# Fitting a minibinder to an ArsR/SmtB transcription factor

How do you grip a surface that is both oily and charged? On this ArsR/SmtB family transcription factor from Actinomycetes, the site is almost entirely helical, with leucines, alanines and aromatic rings lying among arginines and acidic side chains. A binder has to cover the hydrocarbon while accommodating the charges beside it.

The target sequence is: MSTSVFRAVADPHRRQLLDALREQGDQSLGTLCHGLPITRQAASKHLAVLEDAGLVRVRTDGRQRLHSLDAQPLADLAAWLATYSTFWTERLDTLEDRLLQETRATRDDYSHD

The starting binder, 69 residues forming two helices, is: SEDLEIIIALMEFLEYNEERIYELKEKVKRNGLDPEVAKELMMTLDEIQEEMEAMDDILRFLRSVMEDQ

Structure prediction before any mutation:
Amino acid sequence: MSTSVFRAVADPHRRQLLDALREQGDQSLGTLCHGLPITRQAASKHLAVLEDAGLVRVRTDGRQRLHSLDAQPLADLAAWLATYSTFWTERLDTLEDRLLQETRATRDDYSHD
Amino acid sequence: SEDLEIIIALMEFLEYNEERIYELKEKVKRNGLDPEVAKELMMTLDEIQEEMEAMDDILRFLRSVMEDQ
Repeated sequence: MSTSVFRAVADPHRRQLLDALREQGDQSLGTLCHGLPITRQAASKHLAVLEDAGLVRVRTDGRQRLHSLDAQPLADLAAWLATYSTFWTERLDTLEDRLLQETRATRDDYSHD
Repeated sequence: SEDLEIIIALMEFLEYNEERIYELKEKVKRNGLDPEVAKELMMTLDEIQEEMEAMDDILRFLRSVMEDQ
């Protein structure tokens, strides 16, 4: 769930679509494309990804399909990112330990060309 | 809000780790390491940095969403 939400908002065009829905309200695909620097075909693919992630809902209003923002998964993402962030500290700790080990090995074995 | 506090704390944590990456990169360049080891460590640091930049973009987006409430 949170991994798919993370991937969904990692793309800046998808963030632009979400911003448009947040700022301007529910919109058809055509209206979204008119206001953004993306093609109709690209926007349709992005909206499908956002819908699959639970960030966009679609409803029919007469002949129009209207897309709306559902921000609930974004709250879940913040909590998930807090848990995930310790992973980077561990990777950097491991790398720093390797760097120190290699530095000592280089200095101890120094002098041969 | 609680979500906003989490986001701000993560952004500060990310800034701390970005500075640490810069310092580690300088050490890799200066320490006279075997060239293949230095290349490997540099590639790993670049990968982590790219992941953190993507995270920073997402955190800025989340902050803007939560602040507009």

Nothing here has been made or measured, and all structures and binding effects are computed predictions. A script picks the swaps, and each mutant is compared with the parent, the best design up to that point.

## Leu10 to Ile and Phe61 to Tyr

Do these swaps make a stronger or weaker binder? Weaker, by prediction. The binder's Ile10 keeps leucine's contacts with target Leu81 and Ala82. Tyr61 gains a hydrogen bond to target Asp19 but loses phenylalanine's hold on Leu18 and Leu74. Trading oily contact for a polar bond may be the cost, though either swap could be responsible. The parent stays.

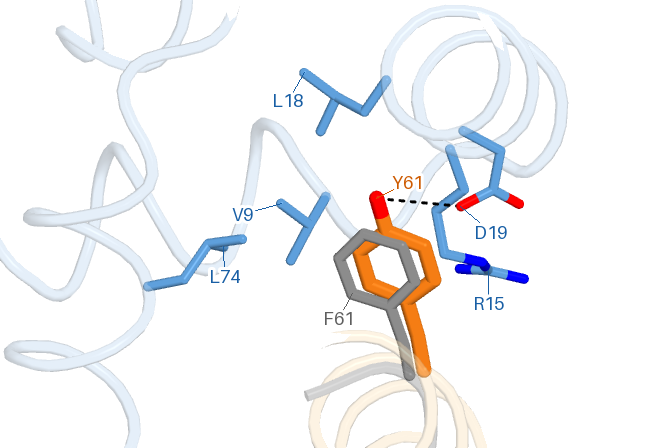
Phe61 to Tyr near target Arg15, Leu18, Asp19 and Leu74, with the old side chain gray, the new one orange and target residues blue. The close-ups each come from a single predicted structure, whose polar contacts are dashed; the description keeps to bonds found in a majority of the models.

## Asn31 to Gln and Ser64 to Asp

How does this pair change binding? It leaves predicted binding about as is, and neither swap is kept. The longer Gln31 loses asparagine's hydrogen bond to target Thr103, while Asp64, like serine, only grazes target Arg22. The binder's Glu51 also comes away from target Trp88, and its Leu41 from Leu95.

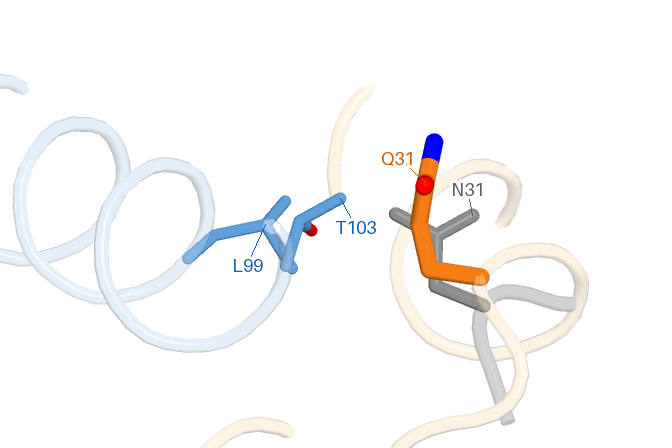
Asn31 to Gln, with target Leu99 and Thr103.

## Glu47 to Tyr

Should we expect a boost from tyrosine here? No, expect little change. Both acid and ring merely brush target Arg91, so this second-helix position appears peripheral. The parent stands.

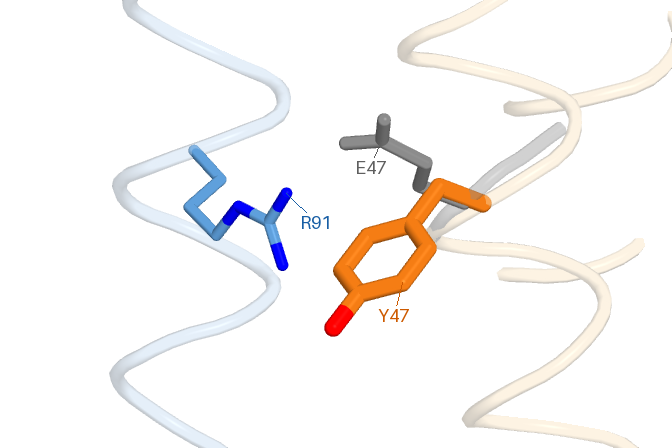
Glu47 to Tyr, with target Arg91.

## Phe13 to Met and Ala54 to Glu

What is the predicted effect? Positive. Flexible Met13 lies against target Ser85, as the ring did, and Glu54 just reaches target Ala10, where alanine made no consistent contact. Nearby, the binder's Asn17 gains a hydrogen bond to target Thr89, while its Glu51 lets go of Trp88. Neither swap can claim the credit alone, and both enter the parent.

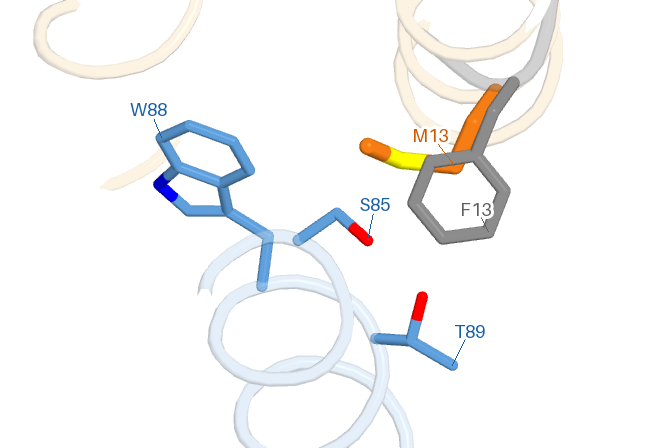
Phe13 to Met, with target Ser85, Trp88 and Thr89.

## Met55 to Val

Does shortening this side chain reduce affinity? No, it raises the predicted affinity. Valine meets the same target residues as methionine: Phe6, Leu81 and Trp88. Further along the second helix, the binder's Leu62 now reaches target Ala78, so a compact side chain may let the helix settle more snugly. Val55 is carried forward.

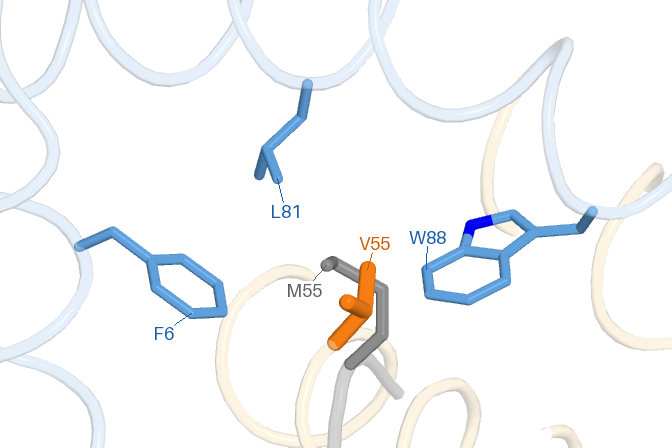
Met55 to Val, with target Phe6, Leu81 and Trp88.

## Thr44 to Ile

Is this mutant stronger or weaker? Neither, as modelled. Both branched side chains rest on target Leu95, and replacing the hydroxyl with hydrocarbon brings no evident benefit, even with a new hydrogen bond from binder Glu51 to target Tyr84. Threonine stays.

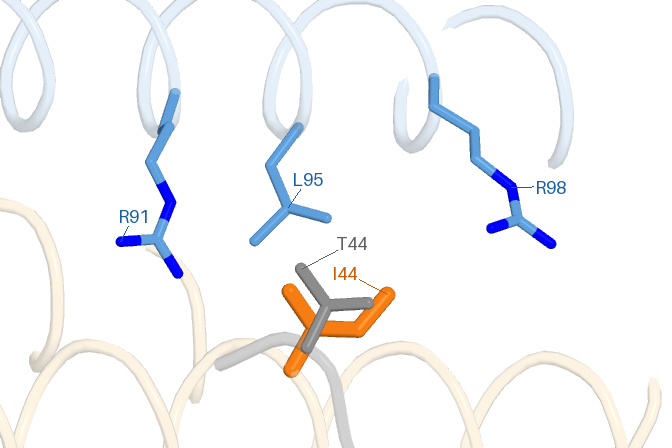
Thr44 to Ile, with target Arg91, Leu95 and Arg98.

## Leu24 to Ile and Asp57 to Gln

What do these swaps do to binding? Very little, the prediction says. Ile24 takes over leucine's contact with target Glu96, and Gln57 stays on the fringe of target Arg15, as aspartate did. The binder's Leu41 slips off target Leu99. Neither swap is adopted.

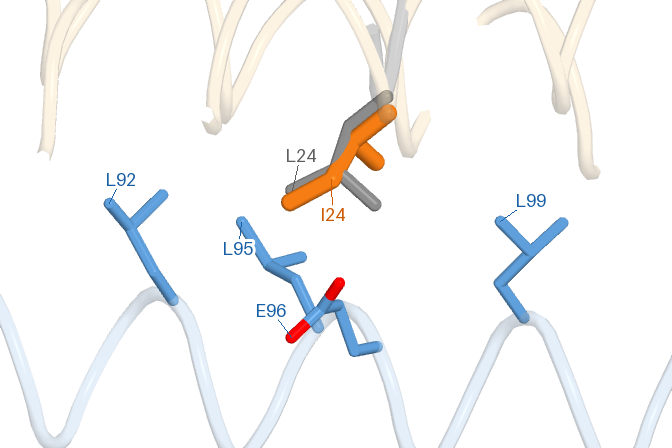
Leu24 to Ile, with target Leu92, Leu95, Glu96 and Leu99.

## Ile58 to Val and Leu62 to Met

Should we expect this pair to boost binding? Yes, a boost is predicted. Val58 still covers target Phe6, Val9 and Ala10, and Met62 still covers Leu74, Leu77 and Ala78. The new contacts appear on the binder's first helix, where Asp3 meets target Ala75 and Ile6 meets Ala78. A smaller side chain and a more pliable one may together bring this end closer. Both join the parent.

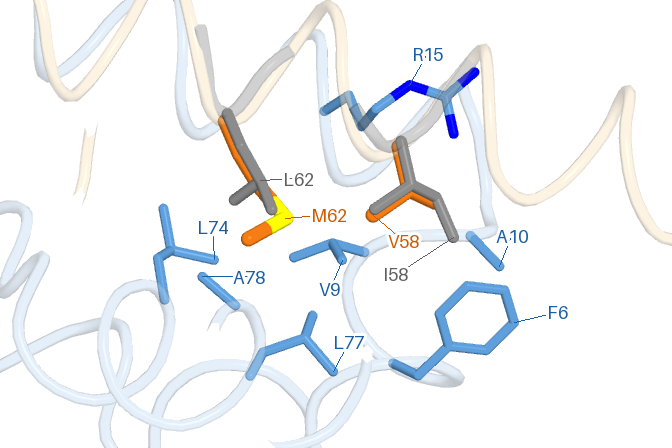
Ile58 to Val and Leu62 to Met, with target Phe6, Val9, Ala10, Leu74, Leu77 and Ala78.

## Ser64 to Trp

What is the computed effect of tryptophan here? Negative. In the current parent, Ser64 hydrogen-bonds to target Arg22. Trp64 leans on target Arg22 and Glu23, hydrogen-bonds to Asp19 and makes a backbone hydrogen bond with Arg22. The richer contacts do not explain the decline, though a bulky ring may sit awkwardly among these charges. Serine remains.

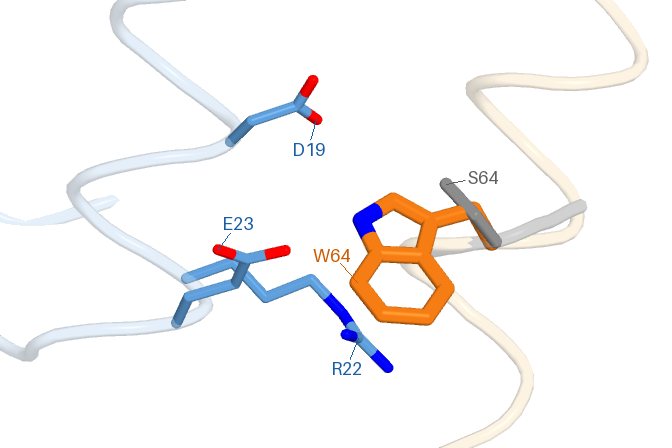
Ser64 to Trp, with target Asp19, Arg22 and Glu23.

## Ile6 to Thr and Ser64 to Asp

Do these swaps reduce affinity? No, predicted affinity holds about level. Thr6 retains isoleucine's contact with target Ala78. Asp64 gives up serine's hydrogen bond and forms no salt bridge with target Arg22, despite its opposite charge. The binder's Gln69 picks up target Ala71, but the parent is unchanged.

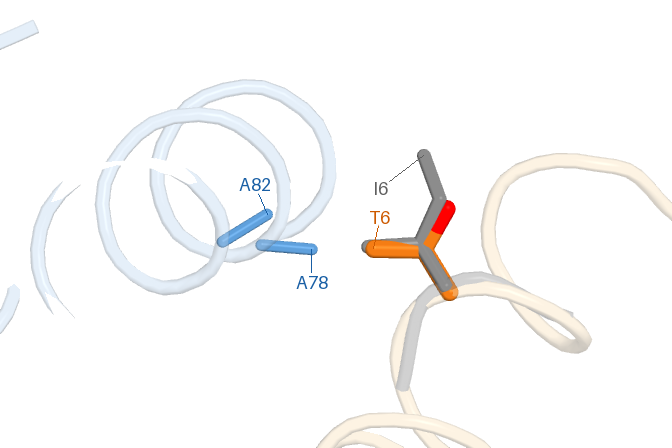
Ile6 to Thr, with target Ala78 and Ala82.

## Ser64 to Gly

Is the glycine mutant stronger or weaker? It is predicted to be comparable. A backbone hydrogen bond to target Arg22 replaces the one serine made. With aspartate also tolerated, the hydroxyl seems dispensable so long as the residue is small. The swap is not kept.

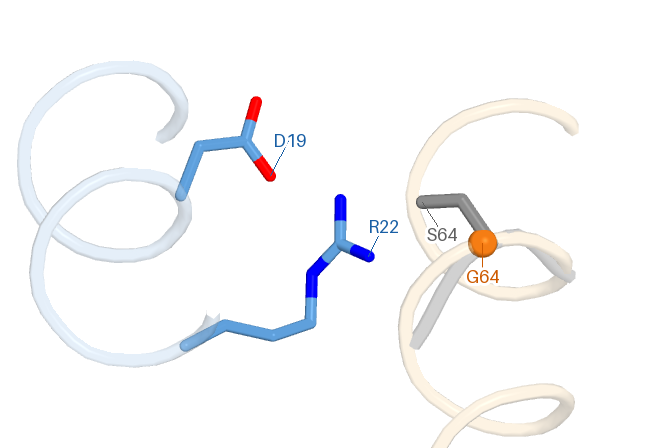
Ser64 to Gly, with target Asp19 and Arg22.

## Met66 to Phe

How does a ring here alter binding? Hardly at all in the model. Phe66 keeps methionine's contacts with target Leu74 and Ala75 and adds Ala71. This end of the second helix apparently has room for a ring without rewarding it, so methionine stays.

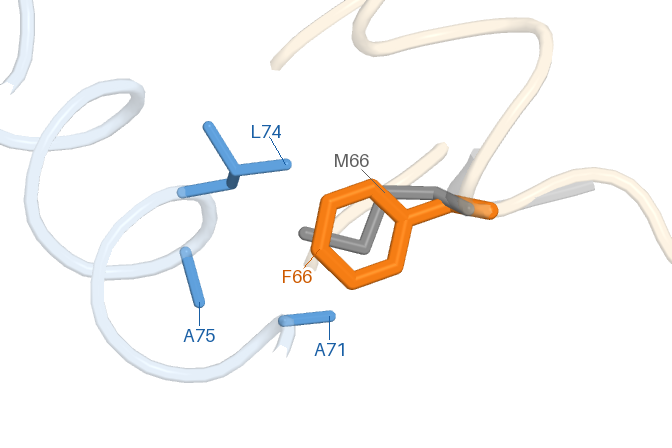
Met66 to Phe, with target Ala71, Leu74 and Ala75.

## Val28 to Thr and Asn31 to Ala

Is a boost likely from this pair? No, expect much the same binding. The more polar Thr28 loosens valine's contact with target Leu99, and Ala31 cannot make asparagine's hydrogen bond to target Thr103. The tip of the first helix seems forgiving. The parent carries on.

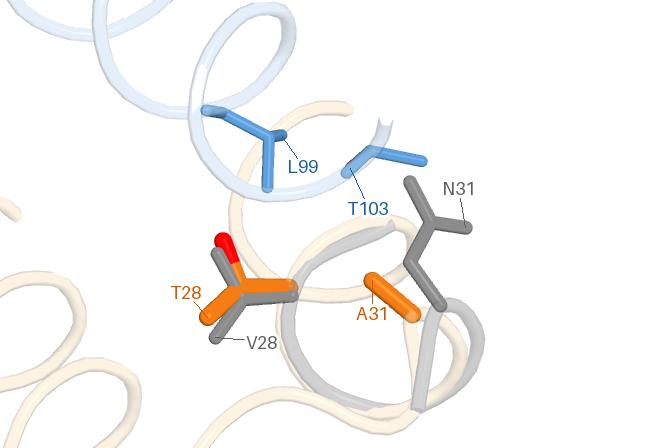
Val28 to Thr and Asn31 to Ala, with target Leu99 and Thr103.

## Met62 to Phe and Gln69 to Tyr

What is the predicted effect of adding these rings? Strongly negative. Phe62 holds target Leu74 and Ala78 but exchanges Leu77 for Ala75, while Tyr69 loses glutamine's faint touch on target Ala71. The binder's Asp3, Ile7 and Ser64 lose their links to target Ala75, Ala78 and Arg22, respectively. The rigid ring at 62 may wedge the surfaces apart, although Tyr69 could share the blame. Both are dropped.

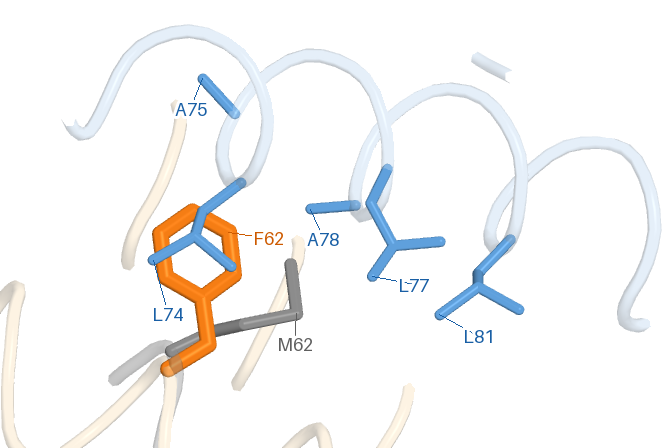
Met62 to Phe, with target Leu74, Ala75, Leu77, Ala78 and Leu81.

## Arg20 to Glu and Leu33 to Met

Does this mutant have lower affinity? Yes, by prediction. The binder's Arg20 forms salt bridges with target Asp93 and Glu96, and glutamate puts a negative charge beside those same acids. In the loop, Met33 only skims the target where leucine lay against Leu99, Glu102 and Thr103. Repulsion and looser packing could both contribute, despite a new salt bridge from binder Lys27 to target Glu96. The parent is retained.

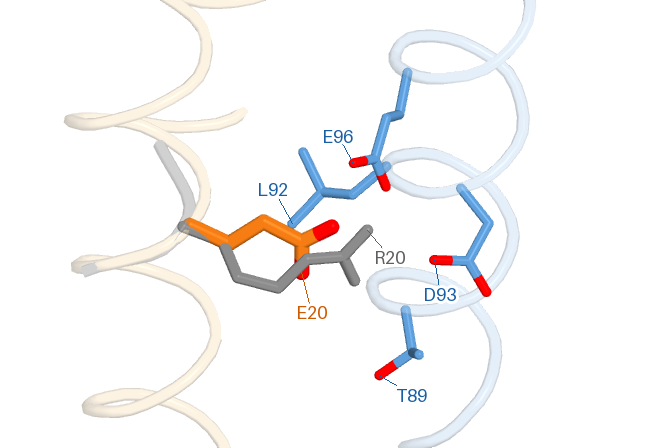
Arg20 to Glu, with target Thr89, Leu92, Asp93 and Glu96.

## Glu23 to Asp and Asn31 to Ala

Stronger or weaker with these swaps? Neither, computationally. Binder position 23 makes no lasting target contact with either acid, and Ala31 again forfeits the hydrogen bond to target Thr103 at no apparent cost. Neither is carried forward.

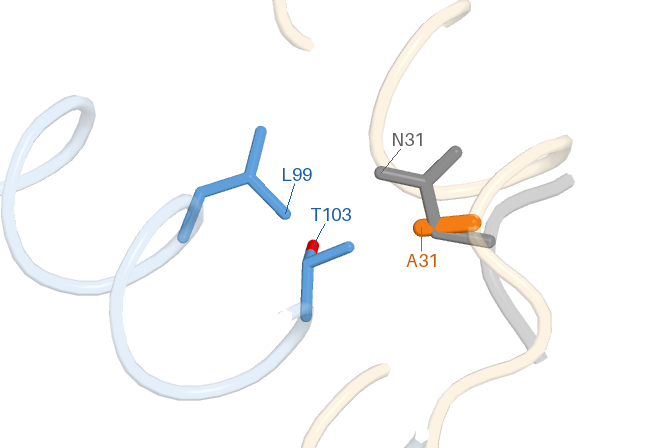
Asn31 to Ala, with target Leu99 and Thr103.

## Met13 to Ala and Glu47 to Arg

What happens to binding here? It is predicted to stay about the same. Ala13 loses methionine's contacts with target Ser85 and Trp88, and Arg47 drifts clear of target Arg91. The binder's Leu14 also leaves target Trp88, but its Ile48 and Glu51 move against that ring, perhaps compensating. The parent stays.

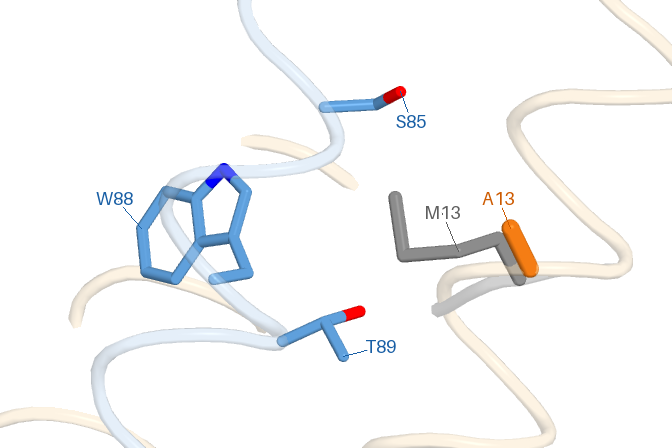
Met13 to Ala, with target Ser85, Trp88 and Thr89.

## Leu24 to Arg and Leu41 to Ile

Should we expect a boost from these swaps? No, expect a steep decline. Arg24 adds a salt bridge to leucine's contact with target Glu96, Ile41 keeps target Leu95 and Leu99, and binder Met13 comes off target Trp88. Those changes hardly explain so large a drop. Charge at 24 or a branch near the backbone at 41 might disturb the packing between the binder's helices. Neither swap survives.

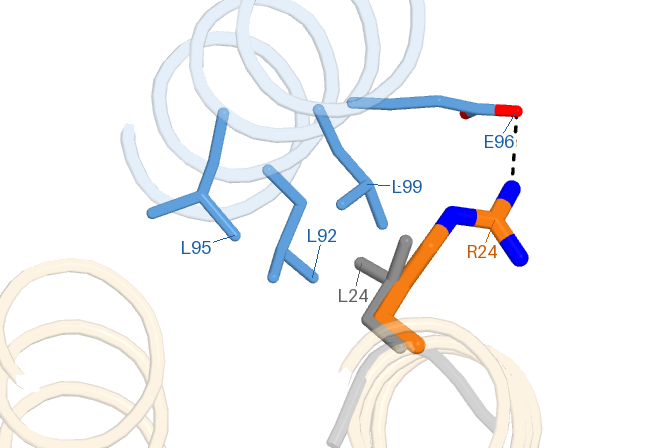
Leu24 to Arg, with target Leu92, Leu95, Glu96 and Leu99.

## The resulting design

The best design comes from the Ile58 to Val and Leu62 to Met mutant, which inherits Met13, Glu54 and Val55. It is predicted to bind far better than the start, with a confidently modelled interface in which Glu54 now forms a salt bridge with target Arg7.

Its sequence is: SEDLEIIIALMEMLEYNEERIYELKEKVKRNGLDPEVAKELMMTLDEIQEEMEEVDDVLRFMRSVMEDQ

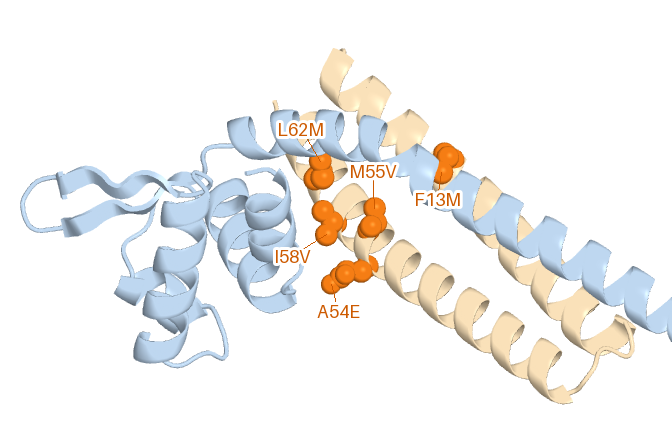
The whole final complex, with the target pale blue, the binder pale orange and side chains that differ from the start as orange spheres.

## What this target wants from a binder

The predictions favor a long hydrophobic stripe with modestly sized side chains where the fit looks tight. On the binder, that means compact Val55 and Val58 against target Phe6, flexible Met62 over Leu74, Leu77 and Ala78, and Phe61 reaching Leu18. Binder Leu10, Leu14, Ile21, Leu41, Leu45, Ile48 and Met52 continue the stripe across target Leu81, Trp88, Leu92, Leu95 and Leu99, though most were never varied.

Complementary charges line the edges: binder Arg20 faces target Asp93 and Glu96, while binder Glu40, Glu51, Glu54 and Asp68 face target Arg98, Arg91, Arg7 and Arg22. Binder positions 31 and 47 appear tolerant, as does 64 when small.

The predictions argue against tryptophan at 64. Paired swaps also cast suspicion on an acid at 20, tyrosine at 61, a ring at 62, and Arg24 together with Ile41. An extra hydrogen bond or salt bridge is no assurance of better predicted binding here, and the favored designs mostly refine the size and flexibility of side chains already touching the target.